Student: An arginine stands on a helix of this archaeal thioredoxin, near a valine-rich strand. What suits a nanobody to that site?

The target sequence is: MPLLDRLNRIVGGTISDLREGSFDDFVEGSRLAFVDFWASWCRPCRAMAPVIRSLAREYTDIAFGKVDTEAERALAERFAVRSIPTYLLFRNGKVVERFPGVATRDRLARKIEKWR

The starting nanobody is: DVQLVESGGGSVQAGGSLRLSCAASGKTNLIQTMGWFRQAPGKEREGVAAGFGFPNLKYYADSVKGRFTVSLDNAENTVYLQMNSLKPEDTALYYCAATKNLPLDPLSESNYAYWGQGTQVTVSS

Predicted complex (target, then binder):
Amino acid sequence: MPLLDRLNRIVGGTISDLREGSFDDFVEGSRLAFVDFWASWCRPCRAMAPVIRSLAREYTDIAFGKVDTEAERALAERFAVRSIPTYLLFRNGKVVERFPGVATRDRLARKIEKWR
Amino acid sequence: DVQLVESGGGSVQAGGSLRLSCAASGKTNLIQTMGWFRQAPGKEREGVAAGFGFPNLKYYADSVKGRFTVSLDNAENTVYLQMNSLKPEDTALYYCAATKNLPLDPLSESNYAYWGQGTQVTVSS
Repeated sequence: MPLLDRLNRIVGGTISDLREGSFDDFVEGSRLAFVDFWASWCRPCRAMAPVIRSLAREYTDIAFGKVDTEAERALAERFAVRSIPTYLLFRNGKVVERFPGVATRDRLARKIEKWR
Repeated sequence: DVQLVESGGGSVQAGGSLRLSCAASGKTNLIQTMGWFRQAPGKEREGVAAGFGFPNLKYYADSVKGRFTVSLDNAENTVYLQMNSLKPEDTALYYCAATKNLPLDPLSESNYAYWGQGTQVTVSS
């Protein structure tokens, strides 16, 4: 069992804060990466935080990250994120799913399972 | 780094067809968008066609709509341009380009970080 997988299971719910300088390594470094584009003023984003943490606890083989669109406008522009929350699923560095707006846990989990 | 190699250029009479190919190699995992640009002698380079790996959306310059088809093989990091009903006005050096971005205007060359050397297409009357 890879060390990262083991640590994720122990602590659970780890979600990395991503910046322009660390983003590429993060999404390329995992077979699957789930990225949450958010902002502190965004009430729907805050409401979704427990859902994303729950997914991170369940899917310890998947990298979870978040991007503060206020601090990282270039990343939001790079992926045409025009509204928040927006969630992107990356497989080996390439976008394979996009979820604009609030989504149910079941909908997010189904797409994670599709690419797992 | 990313290298792009075009092929399929050549000479053809008006009304003919050509198929261009572009293969990306190197650090290709982060590429999200690939496209085709062209530059005729004495003119600025212009966007011709582009596509995302996801979502599966394609963009065309008005001058080529209905005649050209772009396709992206995301697994092979290869983009194609099928050019039908070619006109002398299509004569240009055709470049393949790639970016890590999903740009709002995929036909704007300023959005592309990686470029091929170009392949010549010549359409005679």

Tutor: All structures and outcomes here are computed by a structure prediction model, not measured. That arginine, target Arg78, meets the binder's CDR3 loop. CDR1 reaches target Asp24, Glu28 and Lys94, while CDR2 lies against target Val95, Val96 and Glu97. Numbering is sequential along each chain, and each round alters the incumbent, the best binder so far.

Student: What do Phe54Lys in CDR2 and Asn101Asp in CDR3 do?

Tutor: The modelled interaction gets weaker. Binder Phe54 rests on the target strand and Asn101 against target Arg78, but the variant has no reliable placement. Losing aromatic packing may matter, though neither substitution is tested alone.

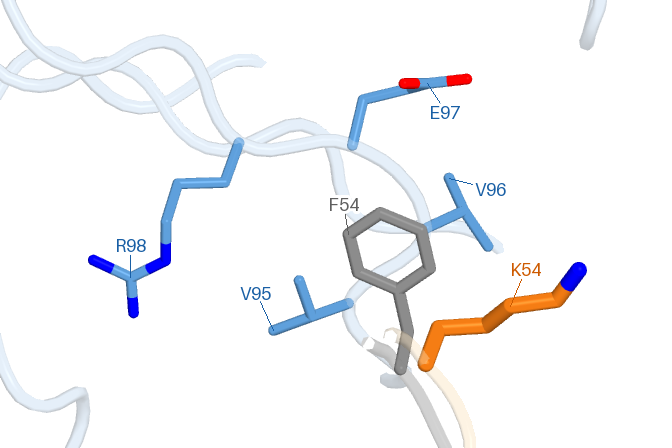
Phe54Lys overlaid near target Val95 to Arg98, with the old side chain gray, the new one orange and target residues blue. The close-ups each come from a single predicted structure, whose polar contacts are dashed; a bond that most other predictions lack is treated as absent in the text.

Student: And Thr28Gln in CDR1 with Phe54Ile?

Tutor: A large predicted loss, with no dependable pose. Binder Thr28 hydrogen-bonds to target Lys94 through its backbone, which glutamine could also do. Isoleucine stays hydrophobic, but its branching may reshape CDR2.

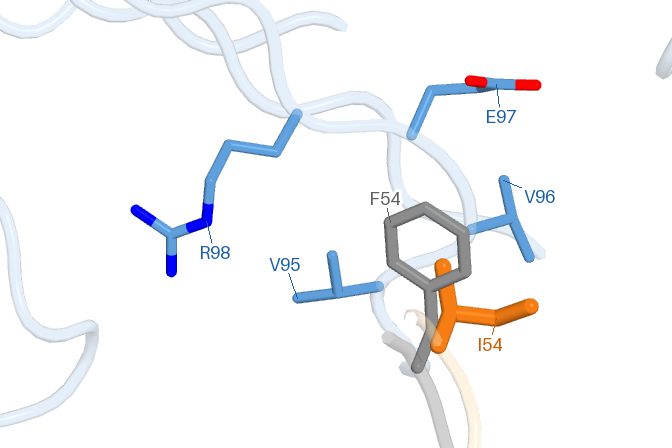
Phe54Ile beside target Val95 to Arg98.

Student: What about Pro55Leu in CDR2 and Lys100Arg in CDR3?

Tutor: This variant is predicted to bind more tightly and becomes the incumbent. Leucine covers target Val95, Val96 and Glu97, where proline makes no lasting contact, and binder Phe54 shifts toward target Lys94 and Trp115. Arginine preserves lysine's salt bridge to target Asp24 and backbone hydrogen bond to Arg78. The added packing is a plausible cause, though not isolated.

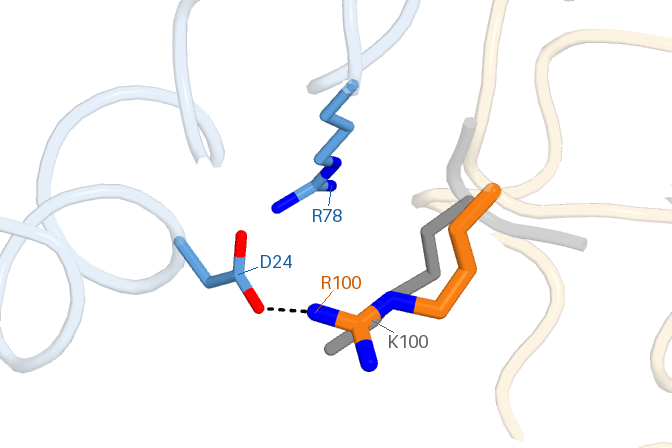
Lys100Arg with target Asp24 and Arg78.

Student: How do Asn29Leu in CDR1 and Arg100Leu fare?

Tutor: The variant is far less likely to bind, by the model, which cannot place it reliably. Leucine side chains can supply neither binder Asn29's hydrogen bond to target Glu28 nor the salt bridge to Asp24, so these acids probably lose suitable partners.

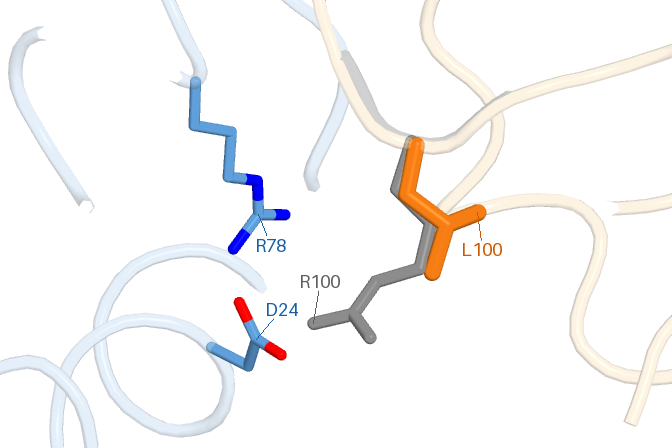
Arg100Leu overlaid near target Asp24 and Arg78.

Student: Leu55Tyr, with Leu102Phe in CDR3?

Tutor: They are predicted to destabilize the complex greatly, leaving its arrangement uncertain. Binder Leu102 nestles against target Phe79 and Val95, and binder Leu55 also touches that valine. Aromatic rings at both positions may crowd it.

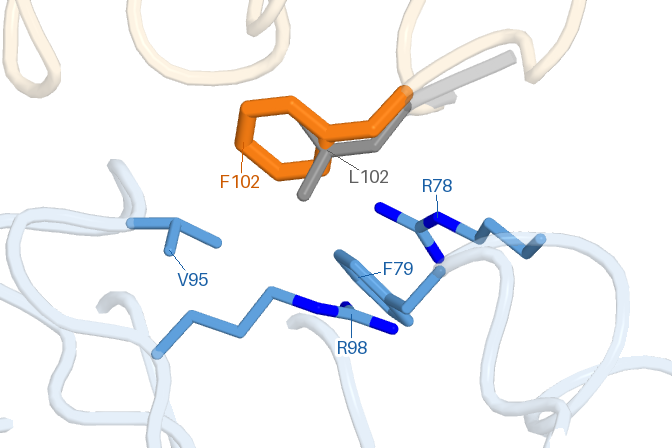
Leu102Phe overlaid near target Arg78, Phe79 and Val95.

Student: What follows from Leu55Arg and, in CDR3, Leu104Phe?

Tutor: A much weaker modelled interaction, without a trustworthy pose. Arginine would bring charge against the target's valines, while phenylalanine adds bulk where binder Leu104 meets target Ala80 and Arg82. Either could be responsible.

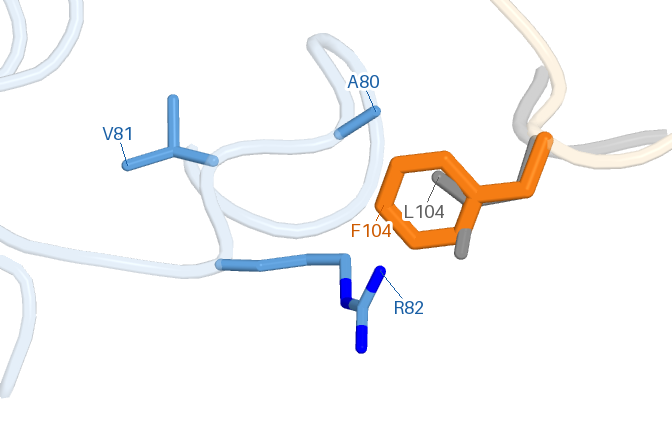
Leu104Phe overlaid near target Ala80, Val81 and Arg82.

Student: Suppose CDR3 takes Asn101Ser and Asn111Ser.

Tutor: That brings a predicted gain, and both carry forward. The smaller serine at binder position 101 still leans on target Arg78, position 111 has no stable contact either way, and binder Leu55 loses touch with target Val96. The contacts don't explain the improvement.

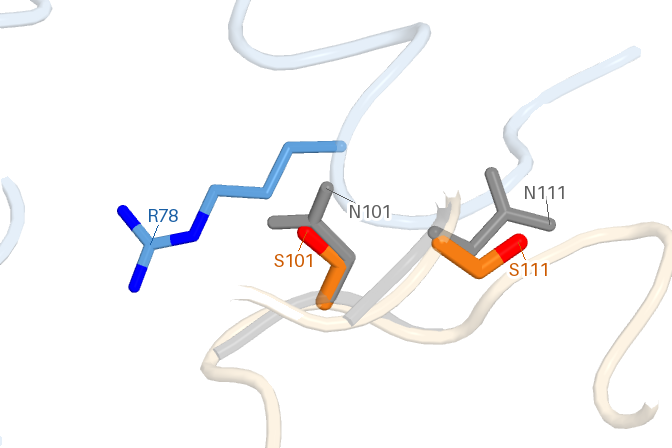
Asn101Ser and Asn111Ser with target Arg78.

Student: And Gln32Ile in CDR1 with Ser101Asp?

Tutor: Predicted binding is far weaker, and no clear pose emerges. Binder Gln32 lies against target Phe79 and hydrogen-bonds to the backbone of Gly93 and Val95, which isoleucine's side chain cannot do. Aspartate looks complementary to target Arg78, yet both variants containing it lose, each with another substitution that could be responsible.

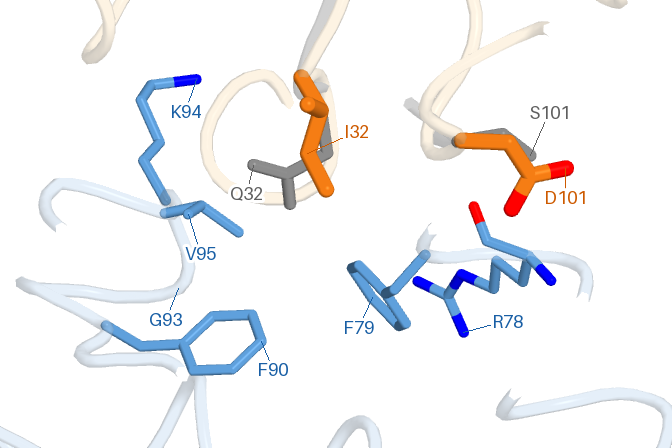
Gln32Ile and Ser101Asp overlaid near target Arg78, Phe79, Gly93 and Val95.

Student: What happens with Phe54Gly and Asn56Gly in CDR2?

Tutor: The modelled interaction gets stronger, giving a new incumbent. Binder Phe54's packing against target Lys94, Val96 and Trp115 gives way to a glycine that only grazes the valines, while binder Leu55 regains target Val96. Position 56 makes no persistent contact before or after. Glycine's flexibility may let the loop settle, and the ring appears dispensable here.

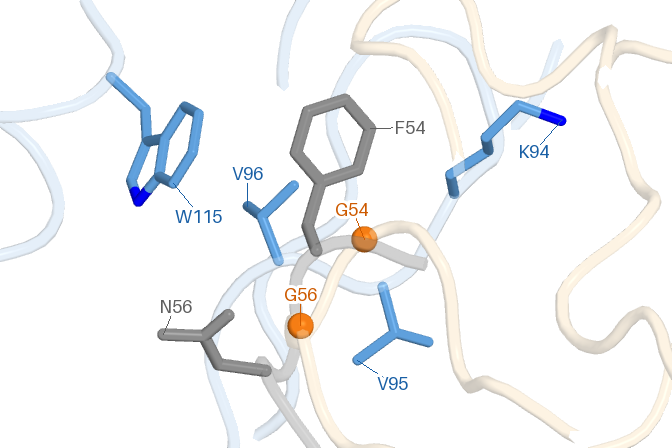
Phe54Gly and Asn56Gly with target Lys94, Val95, Val96 and Trp115.

Student: In the same loop, Gly53Ala and Leu57Lys?

Tutor: The predicted loss is large, and the placement becomes doubtful. Neither original residue consistently touches the target, so contacts offer no explanation. Perhaps binder Gly53 permits a backbone shape that alanine resists.

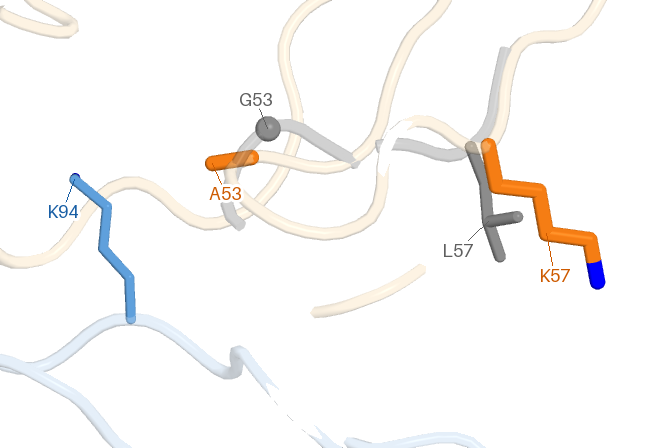
Gly53Ala and Leu57Lys overlaid near target Lys94.

Student: How does the round with Asn29Asp and Leu104Met go?

Tutor: By the model, binding is much less likely, with no settled pose. Binder Asn29 hydrogen-bonds to target Glu28, which aspartate would probably repel. Methionine may also fit target Ala80 and Arg82 less well than leucine.

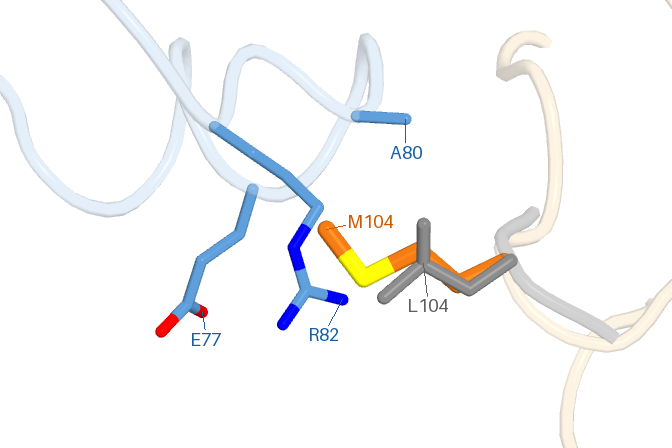
Leu104Met overlaid near target Glu77, Ala80 and Arg82.

Student: What about Leu30Met in CDR1 with Leu102Phe?

Tutor: That design is predicted to bind far more weakly. Methionine retains leucine's contacts with target Asp24, Glu28 and Gly93 and adds Phe23 and Val27. Phenylalanine keeps the backbone bond to target Arg78 and the packing against Phe79 and Val95. However, binder Ile31 loses its backbone hydrogen bond to target Lys94, suggesting that the extra reach displaces CDR1. More contacts need not mean a better fit.

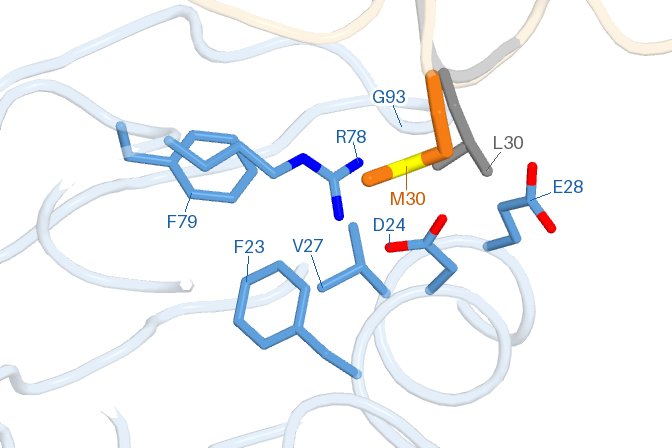
Leu30Met among target Phe23, Asp24, Val27, Glu28 and Gly93.

Student: And Ile31Lys in CDR1 with Leu102Ser?

Tutor: The modelled interaction weakens sharply, and its geometry is unresolved. Serine is probably too small and polar to cover target Phe79 and Val95. Binder Ile31 holds target Lys94 through its backbone, so lysine might disturb the loop or repel that like charge.

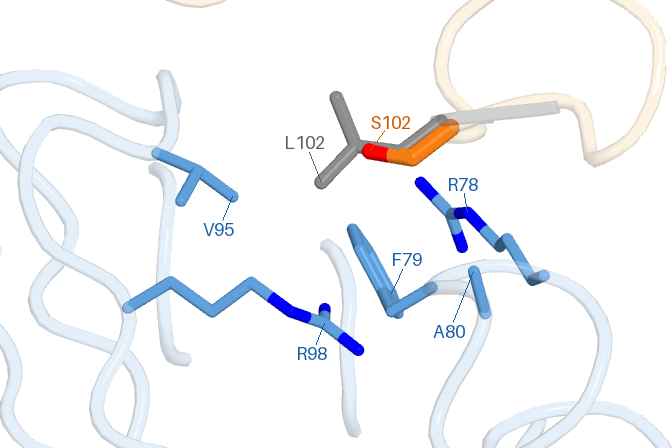
Leu102Ser overlaid near target Arg78, Phe79 and Val95.

Student: What do Gly54Met and Leu55Gln give?

Tutor: A large predicted loss, with no convincing placement. Methionine restores bulk where glycine merely brushes the strand, and glutamine offers a polar amide to target Val95 and Val96. Both could spoil the packing that leucine provides.

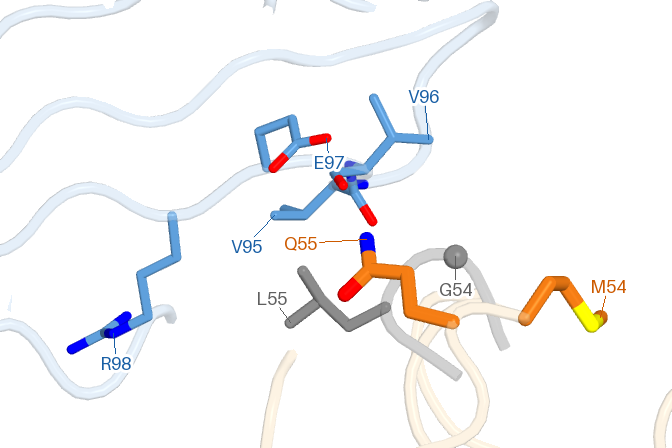
Gly54Met and Leu55Gln overlaid near target Val95 to Arg98.

Student: How about Phe52Glu and Leu57Lys in CDR2?

Tutor: They are predicted to stabilize the complex, and both join the incumbent. Neither position steadily touches the target before or after, so contacts leave this unexplained. Charged residues may suit the loop's surroundings better. Since Leu57Lys is accepted here, its earlier loss may owe more to Gly53Ala.

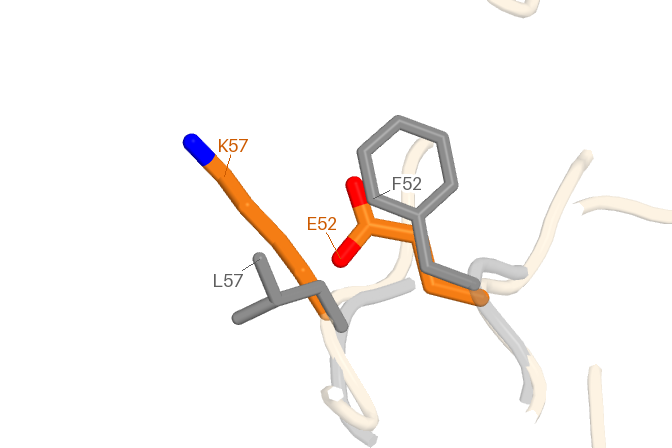
Phe52Glu and Leu57Lys, with no target residue near enough to draw.

Student: And Arg100His with Leu102Ile?

Tutor: The model makes binding far less likely. In the incumbent, both positions hydrogen-bond through their backbones to target Arg78. The variant sits elsewhere, with histidine against target Gly101 and backbone-bonded to target Val102, and isoleucine against target Trp41 and Pro44 and backbone-bonded to Ile84. The altered CDR3 may no longer suit the original site.

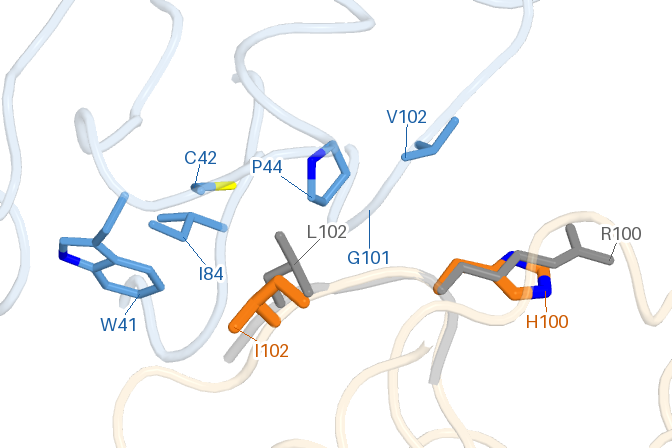
Arg100His and Leu102Ile, with the old binder overlaid, near target Trp41, Pro44, Ile84, Gly101 and Val102.

Student: What comes of Asn29Phe and Leu30Gly?

Tutor: Much weaker predicted binding, without a credible pose. Phenylalanine cannot reproduce asparagine's hydrogen bond to target Glu28, and glycine removes the side chain resting on target Asp24, Glu28 and Gly93. CDR1 probably loses its footing on that helix.

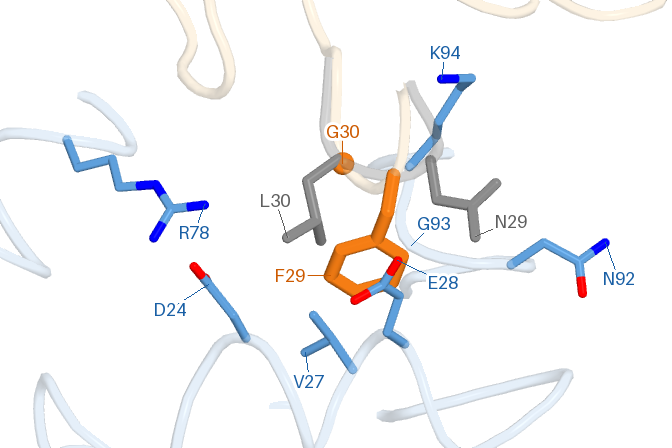
Asn29Phe and Leu30Gly overlaid near target Asp24, Glu28, Gly93 and Lys94.

Student: Which design is best overall?

Tutor: The incumbent carrying Phe52Glu, Phe54Gly, Pro55Leu, Asn56Gly, Leu57Lys, Lys100Arg, Asn101Ser and Asn111Ser. By the model, it is far more likely to bind than the start, and its interface is confidently predicted.

Its sequence is: DVQLVESGGGSVQAGGSLRLSCAASGKTNLIQTMGWFRQAPGKEREGVAAGEGGLGKKYYADSVKGRFTVSLDNAENTVYLQMNSLKPEDTALYYCAATRSLPLDPLSESSYAYWGQGTQVTVSS

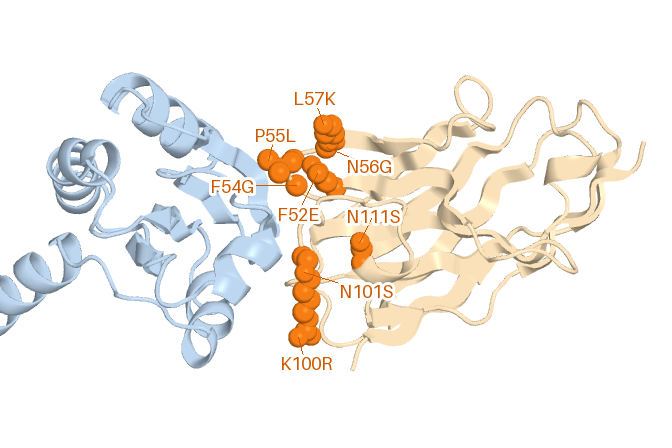
The whole final complex, with the target pale blue, the binder pale orange and side chains differing from the start as orange spheres.

Student: So what does this target want from a binder?

Tutor: In CDR1, the predictions favor neutral amides: Asn29 for target Glu28, and Gln32 for the target backbone at Gly93 and Val95. Binder Leu30 supplies packing, while the loop's backbone holds target Lys94.

In CDR2, they favor Leu55 against the target's valines, surrounded by glycines, with the charged pair Glu52 and Lys57 off the interface. In CDR3, they favor Arg100 and a small Ser101 beside target Arg78, Leu102 over target Phe79 and Val95, and Leu104 against target Ala80 and Arg82.

Because substitutions come in pairs, these individual preferences remain inferences. Still, the predictions argue against replacing those leucines, even with other hydrophobic residues, removing CDR1's amides, or facing target Glu28 with another acid.